Designing an antibody Fv against a Bacillales putative sugar diacid recognition domain-containing protein

Target sequence: MHITEELAYPIIEKLKTIVHYNINIMNESGVIVASTDSTRINQVHEGALYVLKQKSSLIIFENDLDKYHGSKEGINLPIEFMGEIIGVVGVTGSPWNWISL

Starting Fv, numbered sequentially along each chain: VH: EVQLVESGGGLVQPGGSLRLSCAASGFTFSDRSMNWVRQAPGKGLEWVSYIKKDGSKIYYADSVKGRFTISRDNAKNSLYLQMNSLRAEDTAVYYCARFKIVGIRVPGEPDRDYWGQGTLVTVSS VL: DIVMTQSPLSLPVTPGEPASISCRSSQSLPEGGGPIKVDWYLQKPGQSPQLLIYLTVLRLSGVPDRFSGSGSGTDFTLKISRVEAEDVGVYYCMQSDDLYTFGQGTRLEIK

In silico complex, binder last:
């Protein structure tokens, strides 16, 4: 199974009621298929590639080495369907700001 | 085509100085952090120094702190390594390197590491 | 400083056979909650190094799929499922969790 715009945008609409940060939905190839920032569509998210390969969530922290160019602090989570990881949802923002609110 | 070309290597006596240069082309130099990595003859790789794209962050390996100074001139697309108080153990091929960064990228536009061919520094009496 | 220790240091392999190279860090990686920042480089004879694997498990675009990386904690592995003649060279692991530290290298040679 694969994530399409038809499946992805309902997920974005639900998450927008909970968080006030940019949301990306990536398919099984790490490609952004839906986003609150339309300029990101069809780009490859390497944080999502890591999540898909490791089958685990990823929190990205800023560091001094510019290693995560184009990425900010955020959370990337696997999307599962019938026991399979079919995509990744990413939310850009500081995890600590979310917890504190 | 991305190219990195080192120069300024040579033979120098212990306690002497050399200045290495790295000429960059084929990418926006001011958008990328840069590194020096060295390799003593027949030995492994050793990271030497890092400089952030805007020059605001600089790091050194402990083995060279206080003796080496990394700098860049973004207008000239050039990276530099000033090496003072040279020691025999500084004898190595010195590479200019642009490391891979992780992020969001356009398909078909690879972002990979690039290294120069290296310049040999020999510190010998 | 994080020390990276490779084994074996020399690895003769028959073409078509698998190869496995181990790298051990002096402390568990990552230090924080981010990805495991271990990379693998190949330096072919007479060439500059080139990246193969980054973030422990991700293959750089253009690297053959016979190369794979894995690991967690302090133990990391590069595997080549079927060694080819062009795979000859020295393999280095590198951590980038705290500055940069290379392993001492593993020389892969064809028997």
């Amino acid at each position: 199974m694969h994530i399409t715009e038809e499946l992805a945008y309902p997920i974005i609409e639900k998450l927008k009621t909970i968080v006030h940060y940019n949301i990306n939905i990536m398919n099984e190839s790490g490609v952004i298929v839906a986003s609150t920032d339309s300029t990101r569509i069809n780009q490859v998210h390497e944080g999502a590639l890591y999540v898909l390969k490791q089958k685990s969530s990823l929190i990205i922290f800023e560091n001094d080495l510019d290693k995560y160019h184009g990425s900010k602090e955020g959370i990337n989570l696997p999307i599962e369907f019938m026991g399979e990881i079919i995509g990744v949802v990413g939310v850009t923002g500081s995890p600590w700001n979310w917890i504190s609110l | 085509e991305v190219q990195l070309v080192e120069s300024g290597g040579g033979l120098v006596q212990p306690g002497g100085s050399l200045r290495l240069s790295c000429a960059a082309s084929g990418f926006t130099f001011s958008d990328r952090s840069m590194n020096w990595v060295r390799q003593a003859p027949g030995k492994g790789l050793e990271w030497v120094s890092y400089i952030k794209k805007d020059g605001s962050k600089i790091y050194y390996a402990d083995s060279v702190k206080g003796r080496f100074t990394i700098s860049r001139d973004n207008a000239k697309n050039s990276l530099y390594l000033q090496m003072n108080s040279l020691r025999a153990e500084d004898t190595a091929v010195y590479y200019c390197a642009r490391f891979k960064i992780v992020g969001i990228r356009v398909p078909g536009e690879p972002d990979r590491d690039y290294w120069g061919q290296g310049t040999l520094v020999t510190v010998s009496s | 400083d994080i020390v990276m220790t490779q084994s074996p240091l020399s690895l003769p392999v028959t073409p078509g056979e698998p190869a496995s190279i181990s790298c051990r860090s002096s402390q568990s990686l990552p230090e924080g909650g981010g990805p495991i920042k271990v990379d693998w480089y190949l330096q072919k004879p007479g060439q500059s190094p080139q990246l193969l694997i980054y973030l422990t498990v991700l293959r750089l675009s253009g690297v053959p799929d016979r190369f794979s990386g894995s690991g967690s904690g302090t133990d990391f592995t590069l595997k080549i499922s079927r060694v080819e003649a062009e795979d000859v060279g020295v393999y280095y692991c590198m951590q980038s969790d705290d500055l940069y530290t290379f392993g001492q290298g593993t020389r892969l040679e064809i028997k």

All structures and binding effects here are computed predictions, not measurements.

1. We begin with heavy-chain G103L and light-chain G33Y. The backbone of G103 hydrogen-bonds to target E46, while G33 grazes target I59 and F61. Set against the baseline, here the starting Fv, this mutant is predicted to bind far worse. Both new side chains find packing partners, but backbone pairing with target E46 and K67 is lost. Added packing apparently cannot make up for a disturbed CDR-H3.

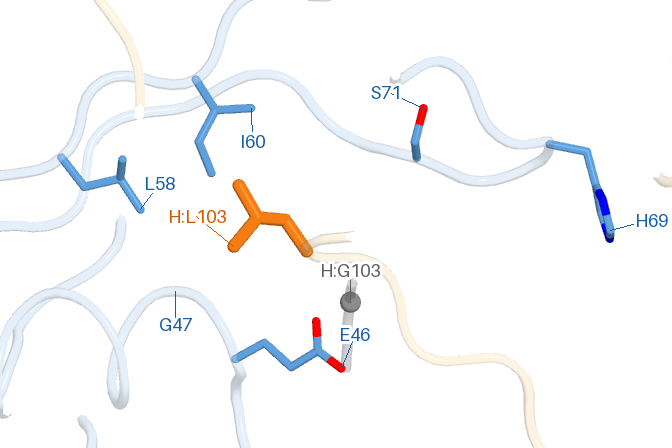
Heavy-chain G103L near target E46 and I60, with the old side chain gray, the new one orange and target residues blue. These views use one predicted model apiece and draw its polar contacts as dashes; the text follows the consensus of the predictions, so the two can differ.

2. This mutant combines heavy-chain S33A, K52E and R105E with light-chain G33L. S33 and K52 lie by target D66, and R105 pairs with the target V44 backbone and forms a salt bridge with E46. Introducing the changes decreases predicted affinity. Heavy-chain E105 loses both interactions, plausibly because an acid now replaces a base beside an acidic target residue, though the other changes may contribute.

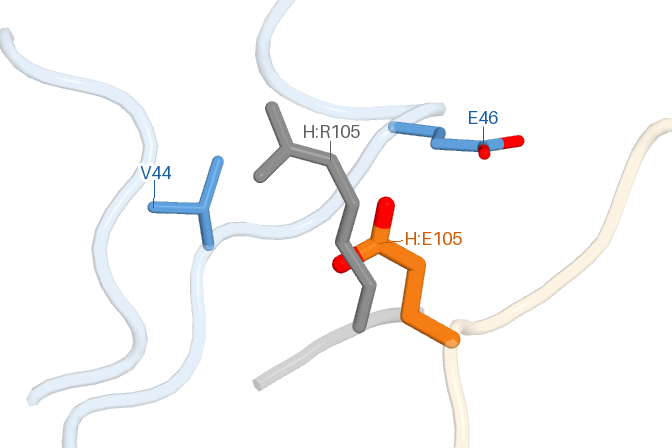
Heavy-chain R105E with target V44 and E46.

3. Heavy-chain G103E alone replaces the glycine bonded to target E46. The modelled grip loosens greatly. Backbone pairing with target E46 and V44 disappears, and heavy-chain I104 leaves target I32 and Q43. The loop, as it stands, seems unable to take this side chain without shifting.

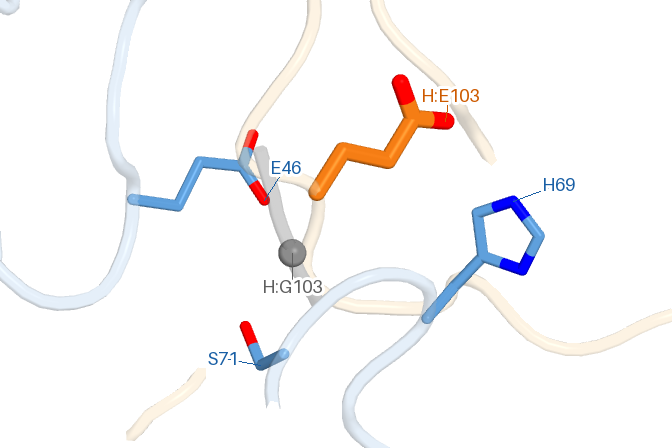
Heavy-chain G103E with target E46, H69 and S71.

4. Next come heavy-chain I104T and R105I with light-chain G34V and Y100F. I104 rests against target I32, R40, Q43 and H45, R105 holds target V44 and E46, G34 skims the surface, and Y100 meets target L65. Predicted binding is far inferior to the baseline's. No reliable pose emerges, so removal of the arginine's salt bridge is only a suspected cause.

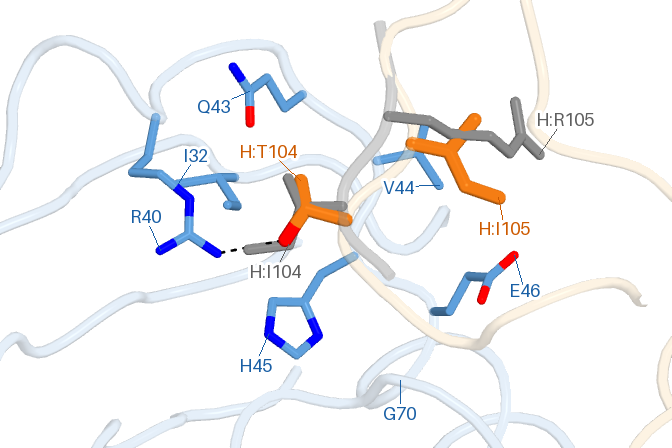
Heavy-chain I104T and R105I with target Q43, V44, H45 and E46.

5. Heavy-chain K52V, Y59F and G103Q accompany light-chain G34L. K52 touches target D66, Y59 hydrogen-bonds to target D64, and G103 to target E46. Together the changes sharply decrease computed affinity. Phenylalanine lacks tyrosine's bonding hydroxyl, but the complex is too uncertain to assign blame.

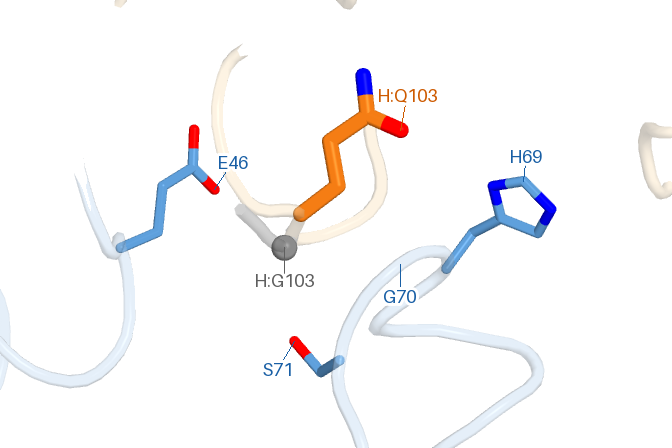
Heavy-chain G103Q with target E46, H69, G70 and S71.

6. Heavy-chain V102I enlarges a residue lying against target E46 and Y68, while I104V shortens one reaching target I32 and R40. The predicted grip stays about as it was, and neither change is kept. I102 preserves backbone bonds to target K67 and H69, and V104 still meets target Q43 and H45, suggesting some freedom in side-chain size.

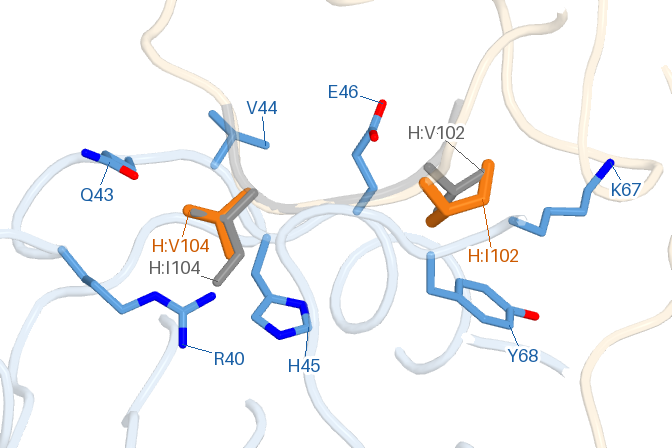
Heavy-chain V102I and I104V with target Q43, H45, K67 and Y68.

7. Here heavy-chain Y59Q and R105K join light-chain I36G and Y54W. Y59 bonds to target D64, I36 to target Y50, and both R105 and Y54 to target E46. The mutant is predicted to bind less well than the baseline. K105 and W54 still touch target E46 but lose the salt bridge and hydrogen bond, while Q59 and G36 largely disengage. These polar losses probably add up.

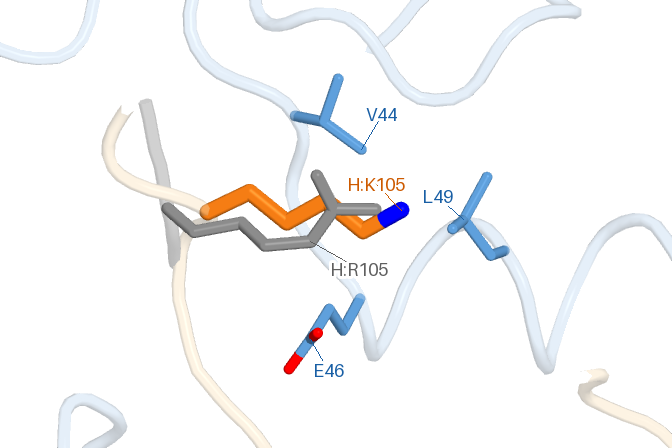
Heavy-chain R105K with target V44, E46 and L49.

8. Consider heavy-chain I101R and P107Y with light-chain G34Y and S96Y. I101 contacts target H69, P107 covers target N42 and V44, and S96 hydrogen-bonds to target K67. Introducing this set greatly decreases predicted affinity. Every replacement is larger, so crowding is possible, but the Fv cannot be placed dependably enough to tell.

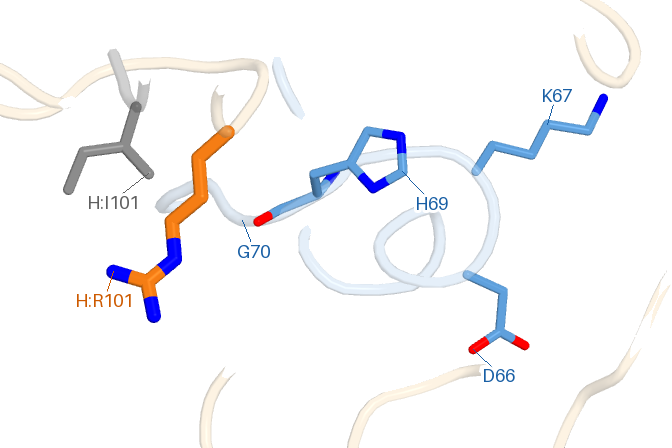
Heavy-chain I101R with target D66, K67 and H69.

9. Light-chain K37L and L99Y alter a lysine resting on target Y68 and a leucine brushing target L65. The modelled grip is essentially unchanged, and the baseline stands. L37 contacts target K67 instead, light-chain S96 loses its hydrogen bond, and Y99 remains peripheral. The lysine's charge appears dispensable.

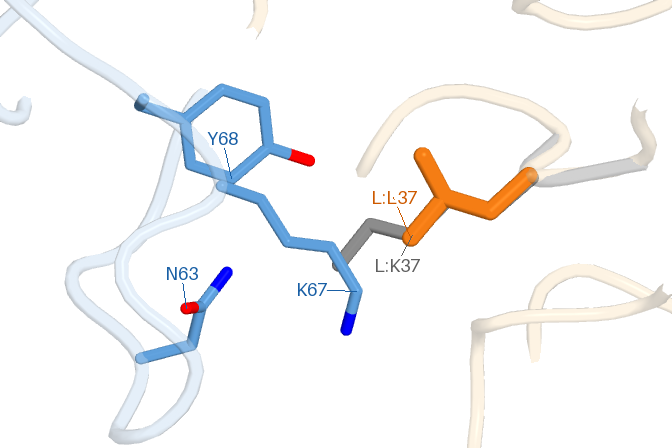
Light-chain K37L with target N63, K67 and Y68.

10. Light-chain V57T and L58W fall in CDR-L2, where the original pair covers the target helix at L49, Y50, K53 and Q54. Against the baseline, predicted binding is far poorer. There is no trustworthy pose to inspect, though added polarity or bulk might spoil the fit to this helix.

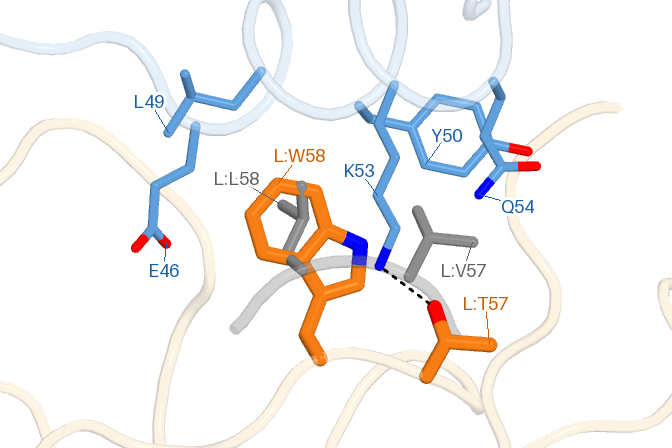
Light-chain V57T and L58W with target L49, Y50, K53 and Q54.

11. Heavy-chain P107Q replaces the CDR-H3 proline lying on target N42 and V44. The change decreases computed affinity. Glutamine only brushes target Q43, so the cost may come from lost packing, lost loop stiffness, or both.

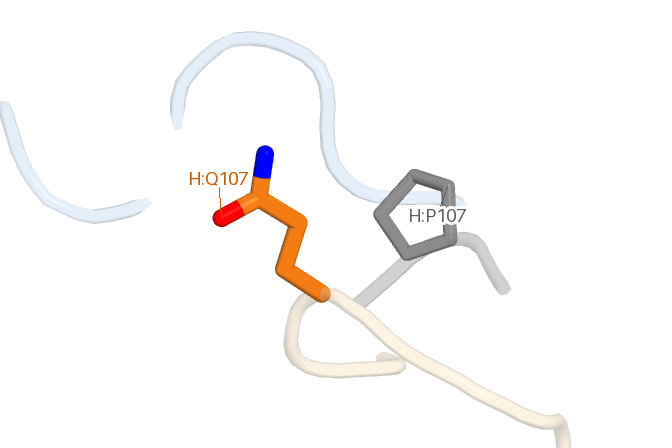
Heavy-chain P107Q, with the old binder overlaid on the new pose and no target residue near enough to draw.

12. Light-chain K37H alters the CDR-L1 lysine beside target Y68. The predicted grip tightens, and this mutant becomes the baseline. Histidine lies against target K67 and Y68 and hydrogen-bonds to Y68, although light-chain D39 loses its salt bridge to K67. A compact polar ring seems to offer a combination of fit and bonding that lysine and leucine lack.

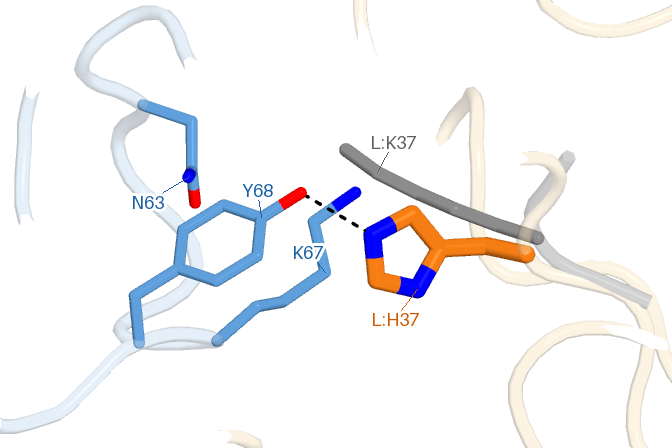
Light-chain K37H with target N63, K67 and Y68.

13. Heavy-chain G103E now comes with V106P. The glycine bonds to target E46, and the valine touches target Q43. Predicted binding is superior to the baseline's, and both changes carry forward. E103 keeps the backbone pairing with target E46 despite their like charges, and light-chain G33 and G71 gain hydrogen bonds to target I59 and Q54. P106 makes little contact, so it may shape the loop to accommodate glutamate. However, it is not tested alone, and light-chain H37 also distinguishes this mutant from mutant 3.

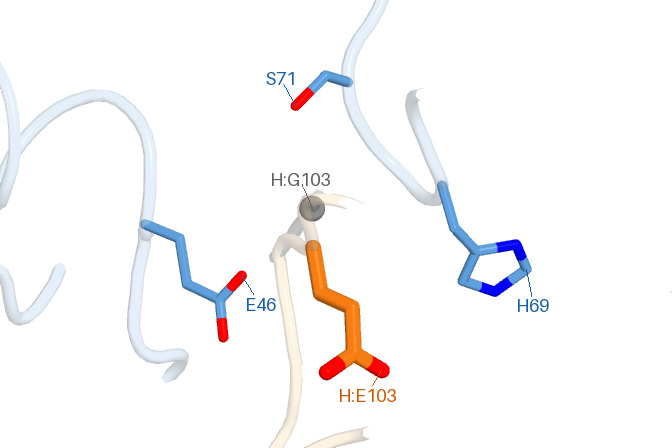
Heavy-chain G103E beside target E46, H69 and S71.

14. Light-chain H37Y and L58F enlarge the histidine on target K67 and Y68 and the leucine on target L49 and Y50. Introducing them greatly decreases predicted affinity. Both rings keep those partners, so the local contacts explain little. Light-chain V57 does lose target Y50, and light-chain G71 loses target Q54, hinting that extra bulk displaces the light chain.

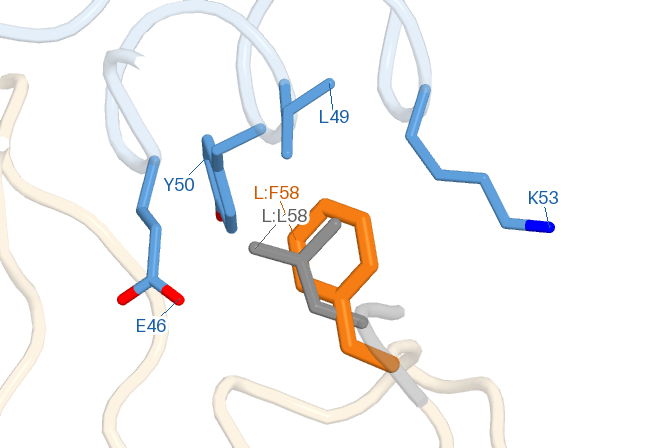
Light-chain L58F with target L49, Y50 and K53.

15. Heavy-chain I101E puts an acid where isoleucine meets target K67 and H69. The modelled grip is much looser. Glutamate loses target H69, and heavy-chain R105 separates from target V44. Repulsion from nearby target D66 may be shifting the loop.

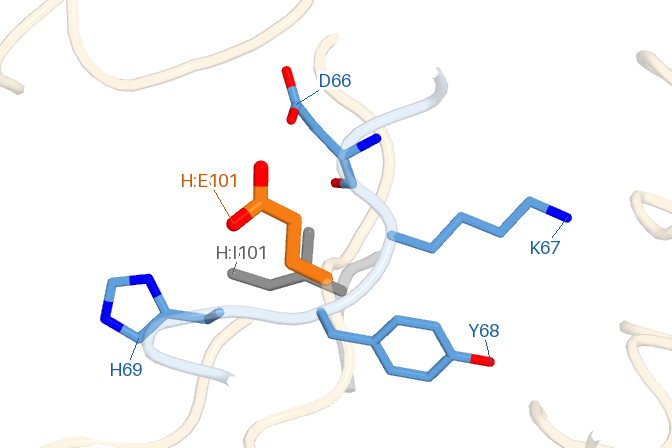
Heavy-chain I101E with target D66, K67 and H69.

16. Heavy-chain K53G, R105K and P110S come with light-chain L58A. In order, the old residues touch target D66, hold V44 and E46, graze E46, and cover L49 and Y50. Predicted binding falls far below the baseline's. Glycine and alanine make no lasting contact, and lysine again fails to reproduce arginine's salt bridge. Any of these losses could contribute.

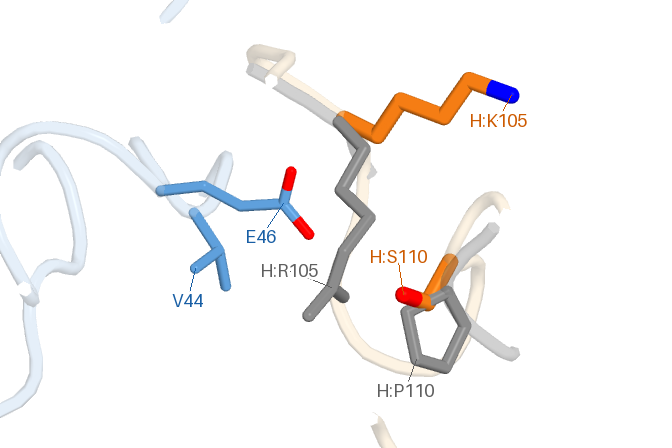
Heavy-chain R105K and P110S with target V44 and E46.

17. Heavy-chain I101R and I104V join light-chain L29S and Y100F. I101 meets target K67 and H69, I104 sits among target Q43, H45, G70 and S71, L29 has no stable partner, and Y100 touches target L65. The changes increase predicted affinity, and all are kept. R101 hydrogen-bonds to target H69 and lies against D66, while V104 and F100 retain their contacts and S29 stays free. Light-chain H37 now bonds to target Y50. Arginine plausibly suits the acidic neighborhood, but its effect is not isolated, and it also appears in the much poorer mutant 8.

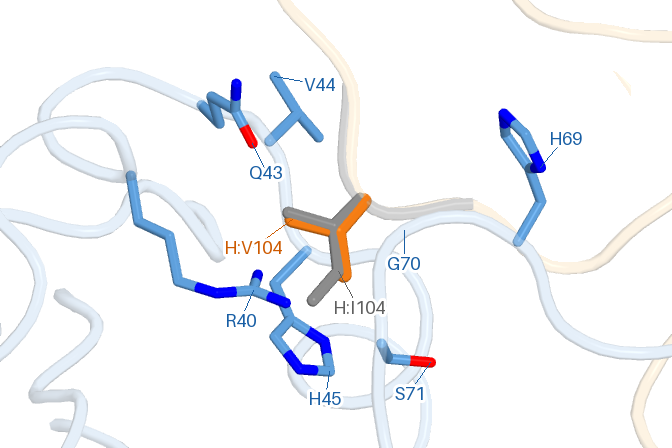
Heavy-chain I104V with target Q43, H45, G70 and S71.

The best design carries heavy-chain I101R, G103E, I104V and V106P with light-chain L29S, K37H and Y100F. It is predicted to bind far better than the starting Fv, with a confidently modelled interface.

Final sequence: VH: EVQLVESGGGLVQPGGSLRLSCAASGFTFSDRSMNWVRQAPGKGLEWVSYIKKDGSKIYYADSVKGRFTISRDNAKNSLYLQMNSLRAEDTAVYYCARFKRVEVRPPGEPDRDYWGQGTLVTVSS VL: DIVMTQSPLSLPVTPGEPASISCRSSQSSPEGGGPIHVDWYLQKPGQSPQLLIYLTVLRLSGVPDRFSGSGSGTDFTLKISRVEAEDVGVYYCMQSDDLFTFGQGTRLEIK

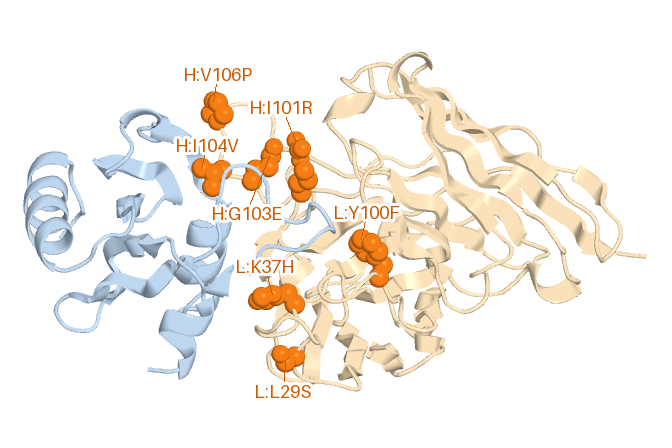
The final complex, with the target pale blue, the binder pale orange and side chains that differ from the start as orange spheres.

The predictions favor a CDR-H3 whose backbone, at heavy-chain positions 102 to 105, pairs with target V44, E46, K67 and H69. Valine or isoleucine suits positions 102 and 104, arginine at 105 supplies a salt bridge to target E46, and proline is preferred to glutamine at 107. Heavy-chain 101 accepts isoleucine or, in the final setting, arginine. Glutamate at heavy-chain 103 is favored only in the company of heavy-chain P106 and light-chain H37.

Around that loop, the favored designs keep heavy-chain K100 and light-chain Y54 on target E46, and heavy-chain Y50 and Y59 on target D64 and L65. In the light chain they have histidine at 37, an aromatic ring at 100, and modest aliphatic side chains at 57 and 58 against the helix bearing target Y50. The predictions argue against an acid at heavy-chain 101 and, less cleanly because changes came together, against replacing heavy-chain R105 or resizing light-chain L58.